Designing a minibinder against a CENP-V/GFA domain protein

Our target was a CENP-V/GFA domain-containing protein from the Dothideomycetes, a class of fungi, and the sequence may cover just one domain.

Target sequence: MTEDTRITRSVRCNCGKVSFTVTGIDRLAVHCYCVNCQRTTGSAFAHNHRFSEASIIFDRGEEFVKQYADGDTDSKRLMLRHFCVNCGSPLFLKSTAVADFVAVHEGSTTEKSKSQPVLELFVHEKHPWIGDVKGDYRGPPPFPWDPQPCSSA

The site combined a largely hydrophobic patch, an exposed strand edge and neighboring charged loops. We began with a 63-residue minibinder that laid its first helix over the patch and its third strand along the edge.

Starting sequence: MDERRIDELAQDMLISALFKQIDPDKVEIELVEKKKKKGSHHSEYELKAYFNGKLYFRLRFKQ

Here is the predicted structure of the unmutated complex.
């Protein structure tokens, strides 16, 4: 028997002009230590909650959301970083390579998750004083995998 | 050992690789069993994913 694993999380920016919800299959939380995530958050890592089959519904301020295409534009494999143009709050990420997959920045969520992160990304860029992720992956069945071959643009 | 669950966790790592602009076909995945803690009902495991010889992704689970 498969349990329903769809959840909804609410997000807002610091200034309050942007507010939205994300609903999708709960892919659990991660830490990403890559340099661009460190720069984006101004922190040692990004703490993100991921969703597959995700939908975003804005309550307000969609017009204040700006997208930064992070990556090689010639390849068209881009990470799309979304932030509030008024206050700079990082809000959510998408990828041109993975349809309907959304990651929200936990720092911008309105009600904090009680679930620990379970996956570390870019571990080789983790500062050595940052402690281990202690979560246990007990989430729902994963996203059905059918990846496109990696190719040059 | 539940191989289906391990395959599902590995798929999640490969989706994460693609999302982060890493070719999933070039990712090597390693399963590591950790020592059991005294009194534990489960074995603890790590899945590790390497790209170009560097440790990129890591998750832990109990089974």
């Amino acid at each position: 028997m498969t349990e329903d694993t769809r959840i909804t999380r609410s997000v807002r920016c610091n200034c309050g002009k942007v507010s939205f919800t994300v609903t999708g299959i709960d892919r659990l939380a991660v830490h990403c230590y890559c340099v661009n995530c460190q720069r984006t958050t101004g922190s040692a890592f990004a703490h993100n909650h991921r969703f597959s089959e995700a939908s975003i519904i804005f309550d307000r301020g969609e017009e204040f959301v700006k997208q930064y295409a992070d990556g090689d534009t010639d390849s068209k494999r881009l990470m799309l970083r979304h932030f509030c143009v008024n206050c700079g709050s990082p809000l959510f990420l998408k990828s041109t390579a993975v349809a309907d997959f959304v990651a929200v920045h936990e720092g911008s969520t309105t009600e904090k998750s009680k679930s620990q992160p379970v996956l570390e990304l870019f571990v080789h860029e983790k500062h050595p004083w940052i402690g281990d992720v202690k979560g246990d992956y007990r989430g729902p069945p994963p996203f059905p995998w059918d990846p496109q071959p990696c190719s040059s643009a | 050992m539940d191989e289906r669950r391990i395959d599902e966790l590995a798929q999640d790592m490969l989706i994460s690789a693609l999302f982060k602009q890493i070719d999933p076909d070039k990712v090597e995945i390693e399963l590591v069993e950790k020592k059991k803690k005294k009194g534990s009902h489960h074995s603890e495991y790590e899945l590790k994913a390497y790209f170009n010889g560097k440790l990129y992704f890591r998750l832990r689970f109990k089974q």

Nothing was measured: every structure was predicted, and every effect on binding was computed from the modelled interface. Each design mutated the best binder so far, called the reference, and was compared with it.

Design 1 changed leucine 9 to phenylalanine and leucine 18 to glutamate in the helix, and leucine 55 to phenylalanine in the strand. It ranked lower. The binder shifted, and Phe9 traded the target's Tyr137 for Phe143. Glu18 left target Arg77, Ala97, Val98 and Trp145 for Met79, while Phe55 stayed on target Val123. A carboxylate may suit that mostly nonpolar patch poorly, but no mutation was isolated.

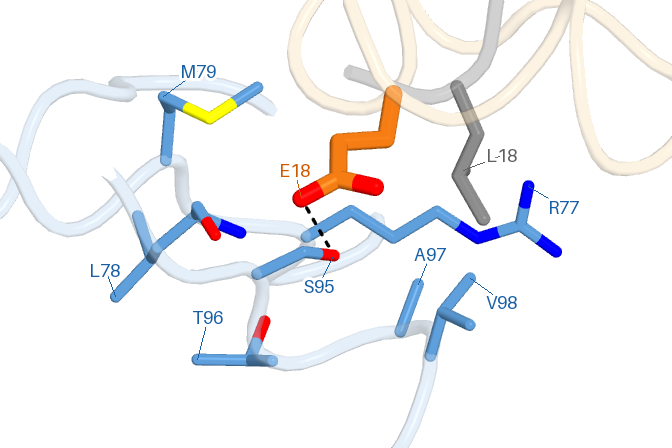
Leucine 18 to glutamate near target Arg77, Met79 and Val98, with the old binder laid onto the new pose, the old side chain gray, the new one orange and target residues blue. Here and below, any dashes link polar atoms that lie close in one sampled model; the text counts only contacts that most of the models share.

Design 2 made three helix mutations, serine 16 to asparagine, phenylalanine 19 to tyrosine and lysine 20 to arginine, and was predicted to destabilize the complex. Asn16 kept the hydrogen bond to target Arg50. However, Tyr19 lost target Leu93 and Lys94, Arg20 lost target Cys32 and Met79, and the binder's Asp12 lost its salt bridges. Perhaps the larger side chains kept the helix from seating closely.

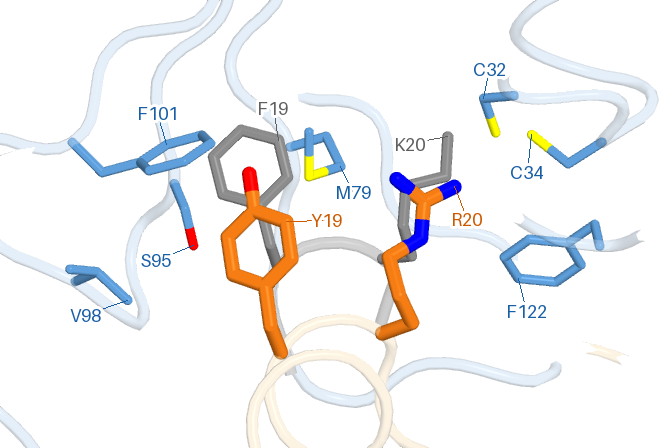
Phenylalanine 19 to tyrosine and lysine 20 to arginine, with target Cys32, Met79, Phe101 and Phe122.

Design 3, glutamine 21 to alanine in the loop after the helix, was computed to be unfavorable. Glutamine had hydrogen-bonded to the backbone of target Asp70 and Arg77. Alanine's methyl group cannot do that and only grazed Arg77. The binder shifted, suggesting that a polar anchor had been lost.

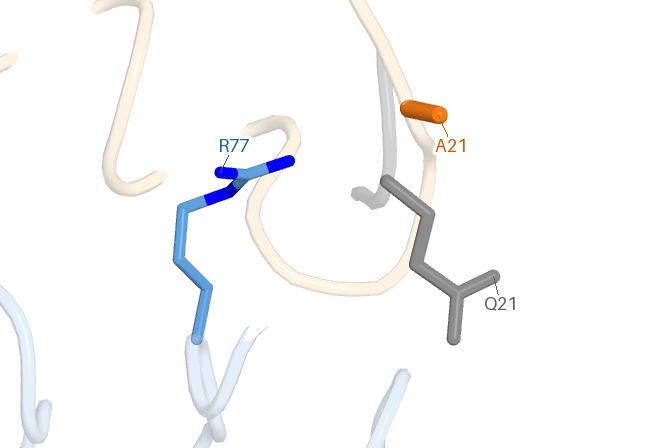
Glutamine 21 to alanine beside target Arg77, with the old binder laid onto the new pose.

Design 4 combined leucine 9 to phenylalanine in the helix with arginine 58 to threonine and arginine 60 to aspartate in the strand. It ranked far lower, and the binder could not be placed reliably. Both arginines had formed salt bridges with target Glu120, and Arg60 also with Asp132. Removing them and adding negative charge plausibly clashed with this acidic surface.

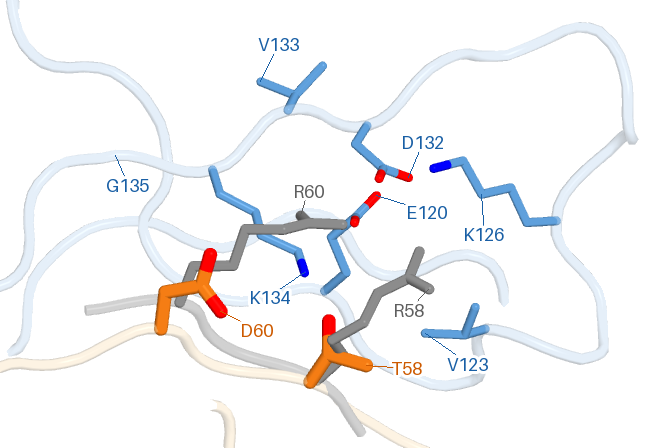
Arginine 58 to threonine and arginine 60 to aspartate, with target Glu120 and Asp132.

Design 5 changed aspartate 12 to arginine in the helix, glutamine 21 to glutamate in the loop and leucine 55 to alanine in the strand. The combination was computed to be strongly unfavorable, leaving no trustworthy pose. Asp12 had paired with target Arg27 and Arg50, so its charge reversal was a natural suspect. Altered hydrogen bonding at position 21, or less packing between position 55 and target Val123, could also have contributed.

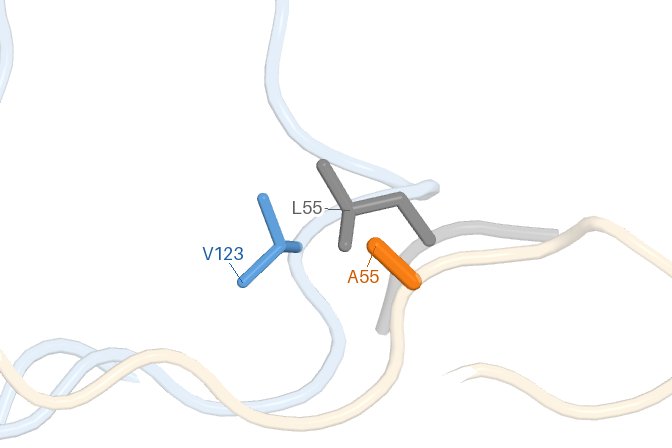
Leucine 55 to alanine beside target Val123.

Design 6 took leucine 14 to phenylalanine and phenylalanine 19 to glutamine in the helix, and arginine 60 to lysine in the strand. It ranked lower. The pose moved, Phe14 lost target Trp145, and Gln19 gave up the pocket lined by target Met79, Leu93 and Phe101, probably a poor home for an amide. Lys60 kept a hydrogen bond to the backbone of target Val133 but formed no salt bridge.

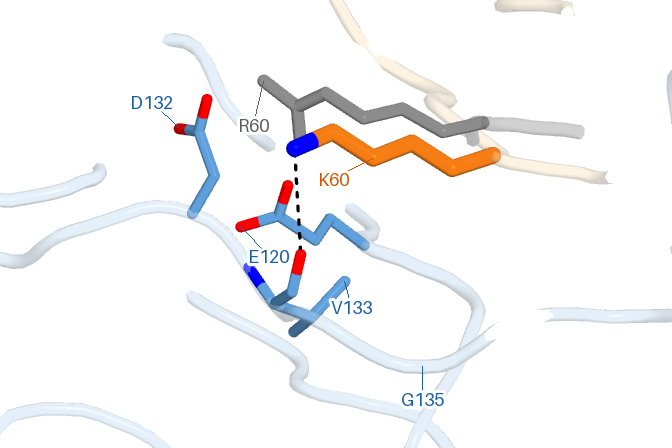
Arginine 60 to lysine, with target Glu120, Asp132 and Val133.

Design 7, tyrosine 56 to glutamate in the strand, was predicted to destabilize the complex severely. Tyrosine had paired its backbone with target Phe122 and Val123 and packed against Phe122 and His124. With glutamate, no dependable arrangement emerged, suggesting that a flexible acid could not stand in for the ring.

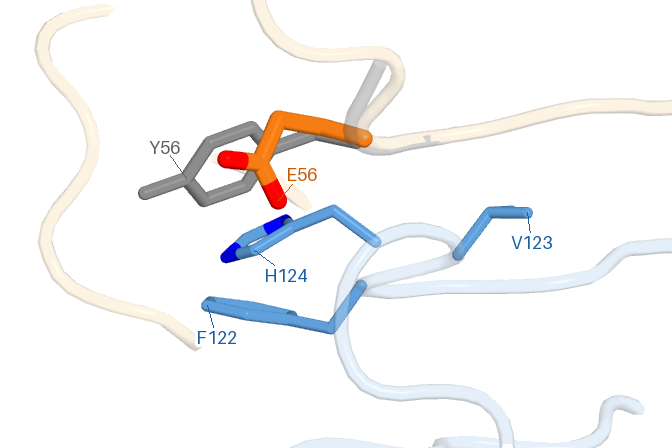
Tyrosine 56 to glutamate, with target Phe122, Val123 and His124.

Design 8 changed glutamate 8 to serine in the helix, and phenylalanine 57 to methionine and arginine 58 to valine in the strand. It was computed to be unfavorable. Ser8 merely brushed target Pro142, and Met57 kept target Leu121 but lost Phe122. Val58 preserved the backbone pairing with target Glu120 without the salt bridge. Strand pairing alone apparently could not make up for the missing side-chain contacts.

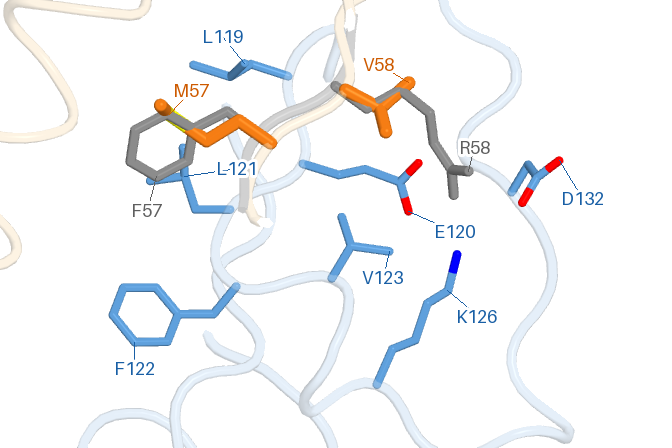
Phenylalanine 57 to methionine and arginine 58 to valine, with target Glu120, Leu121 and Phe122.

Design 9, lysine 20 to valine at the end of the helix, ranked about level with the reference and was not kept. Valine still touched target Phe122 but no longer reached Cys32 or Met79. It also removed a positive charge near target Arg81, so lost packing and relieved repulsion may have cancelled.

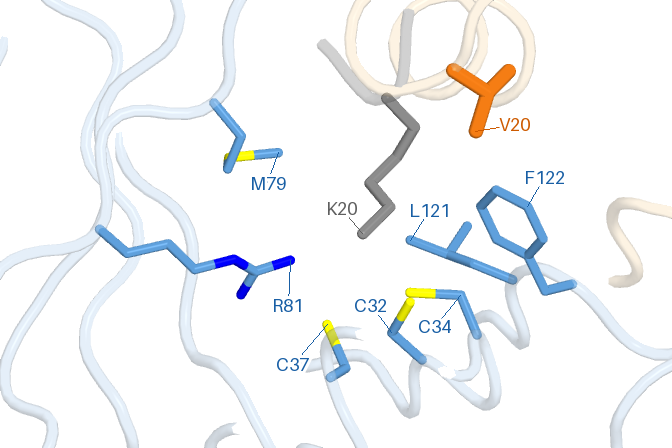
Lysine 20 to valine, with target Cys32, Met79, Arg81 and Phe122.

Design 10 changed aspartate 23 to tyrosine in the loop after the helix and ranked far lower. Neither residue made lasting contact with the target, yet the binder shifted and its Arg5 lost target Asp136 and Tyr137. Direct contacts did not explain this; aspartate may have helped shape the loop.

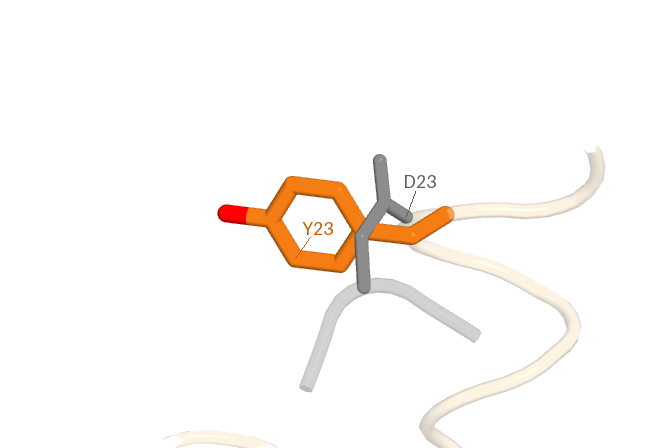
Aspartate 23 to tyrosine, with the old binder laid onto the new pose and no target residue near enough to draw.

Design 11 paired lysine 54 to glutamine with leucine 55 to phenylalanine at the start of the strand. It was predicted to stabilize the complex and became the reference. Gln54 still packed against target His124, and Phe55 against Val123, although position 55 lost some backbone pairing with His124. A broader nonpolar face or the removed charge may have helped, but the contacts offered no clear reason. Phe55 had also appeared in the lower-ranked design 1, so it was no guarantee by itself.

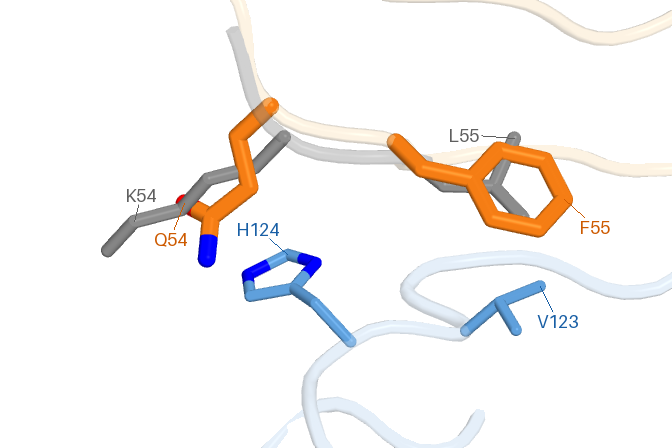
Lysine 54 to glutamine and leucine 55 to phenylalanine, with target Val123 and His124.

Design 12, phenylalanine 57 to tyrosine in the strand, was computed to be highly unfavorable. The ring kept target Leu121 but exchanged Phe122 for Leu119, and the binder's Asp12 lost target Arg27 and Tyr137. Since methionine had also lost Phe122, this hydrophobic spot seemed to fit phenylalanine closely, with little tolerance for an added hydroxyl.

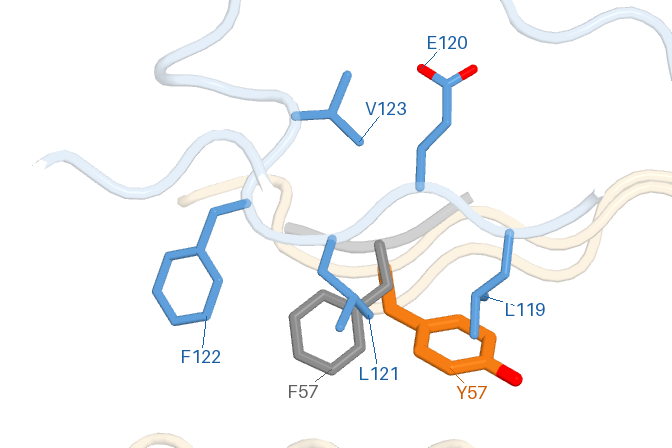
Phenylalanine 57 to tyrosine, with target Leu119, Leu121 and Phe122.

Design 13 changed tyrosine 56 to glutamine in the strand and ranked far lower. Glutamine retained the backbone pairing and the contacts with target Phe122 and His124, although the binder's Ser16 lost its hydrogen bond to target Arg50. The local contacts thus explained little. Together with design 7, the result suggested that the aromatic ring mattered, beyond any question of charge.

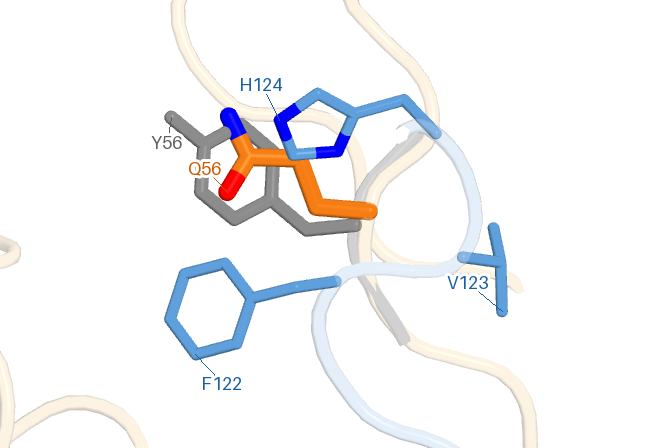
Tyrosine 56 to glutamine, with target Phe122, Val123 and His124.

Design 14, leucine 14 to isoleucine in the helix, was predicted to destabilize the complex greatly. Isoleucine lost target Trp145, as phenylalanine had earlier. The binder's Asp12, Ile15 and Ser16 also lost target Arg27, Phe101 and Arg50, respectively. Branching close to the backbone suits helices less well and may have disturbed this whole face.

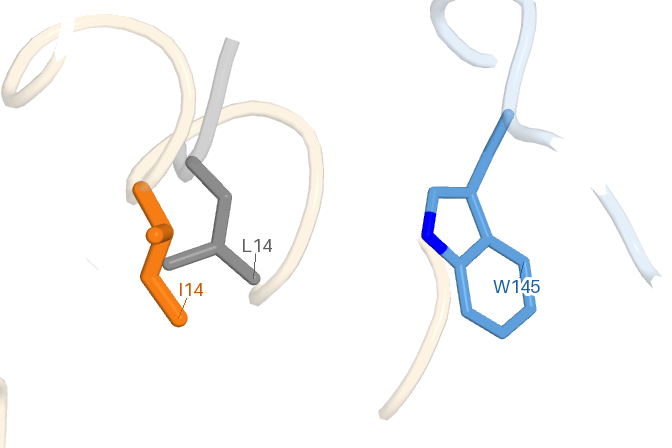
Leucine 14 to isoleucine beside target Trp145.

Design 15 shortened leucine 59 to valine in the strand and ranked lower. Valine kept target Tyr137 but lost Leu119, suggesting that this position needed a longer reach.

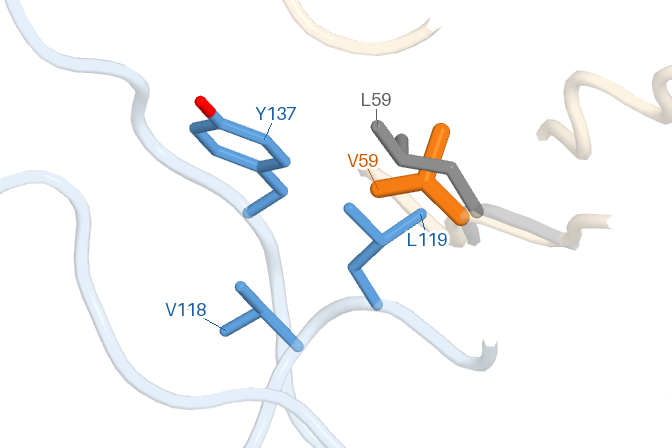
Leucine 59 to valine, with target Val118, Leu119 and Tyr137.

Design 16 changed leucine 18 to lysine in the helix, serine 40 to lysine in a loop and leucine 59 to arginine in the strand. It was computed to be favorable and replaced the reference. Lys18 kept target Ala97 and Val98 while leaving Arg77 and Pro147, and the binder's Phe19 gained a hydrogen bond from its backbone to target Ser95. Arg59 moved from target Leu119 and Tyr137 to Val118, despite the like charge of nearby Arg50. Position 40 stayed clear of the target. The long aliphatic stems of lysine and arginine may have supplied packing, but no single mutation could be credited.

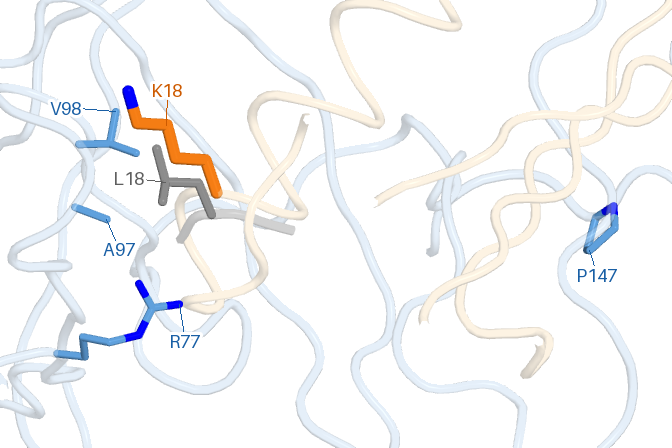
Leucine 18 to lysine, with target Arg77, Ala97, Val98 and Pro147.

Design 17, arginine 60 to proline near the end of the strand, ranked higher and was kept. Arginine had formed a salt bridge with target Asp132, whereas proline packed against the loop of Val133, Lys134 and Gly135. The binder's Arg58 took over at target Asp132 and bonded to the backbone of Val133, while Arg59 reached target Leu119. Proline's compact, rigid ring may have fitted the loop while making room for Arg58.

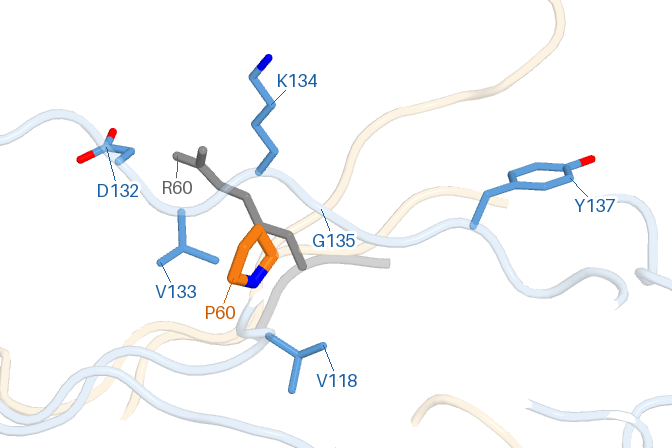
Arginine 60 to proline, with target Asp132, Val133, Lys134 and Gly135.

Design 17 was the best overall, ranking far above the start with a confidently predicted interface. It carried Lys18, Lys40, Gln54, Phe55, Arg59 and Pro60.

Final sequence: MDERRIDELAQDMLISAKFKQIDPDKVEIELVEKKKKKGKHHSEYELKAYFNGQFYFRRPFKQ

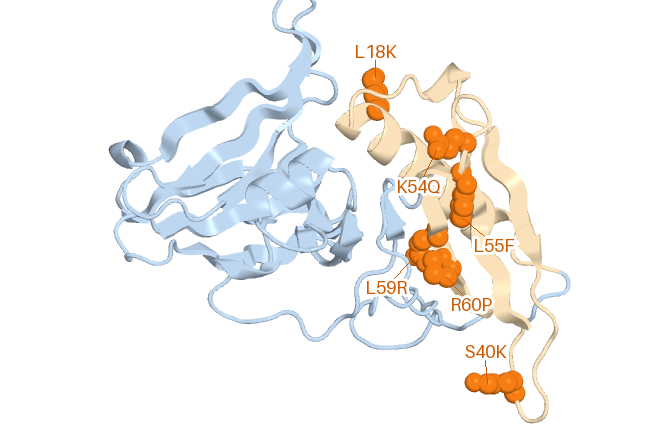
The final complex, with the target pale blue, the binder pale orange and side chains that differ from the start as orange spheres.

So what did this target want? On the helix side, the predictions favored an acid at binder position 12 facing target Arg27 and Arg50, phenylalanine at 19 in the pocket of target Met79, Leu93 and Phe101, and a hydrogen-bonding glutamine at 21. The evidence for positions 12 and 19 came from contacts and combined mutations. Position 20 tolerated valine.

Along the strand, the predictions favored backbone pairing with target Glu120, Phe122 and Val123, supported by the binder's aromatic Tyr56 and Phe57. They also favored arginine at 58 for target Glu120 and Asp132, a long side chain at 59, and proline at 60 against the target's loop. Gln54 with Phe55, and Lys18 with Lys40 and Arg59, were supported only as sets.

The predictions argued against losing the ring at 56, adding a hydroxyl at 57, shortening 21 or 59, and removing both arginines at 58 and 60. They also favored leaving Leu14 and Asp23 alone, even though neither held a steady target contact in the final model.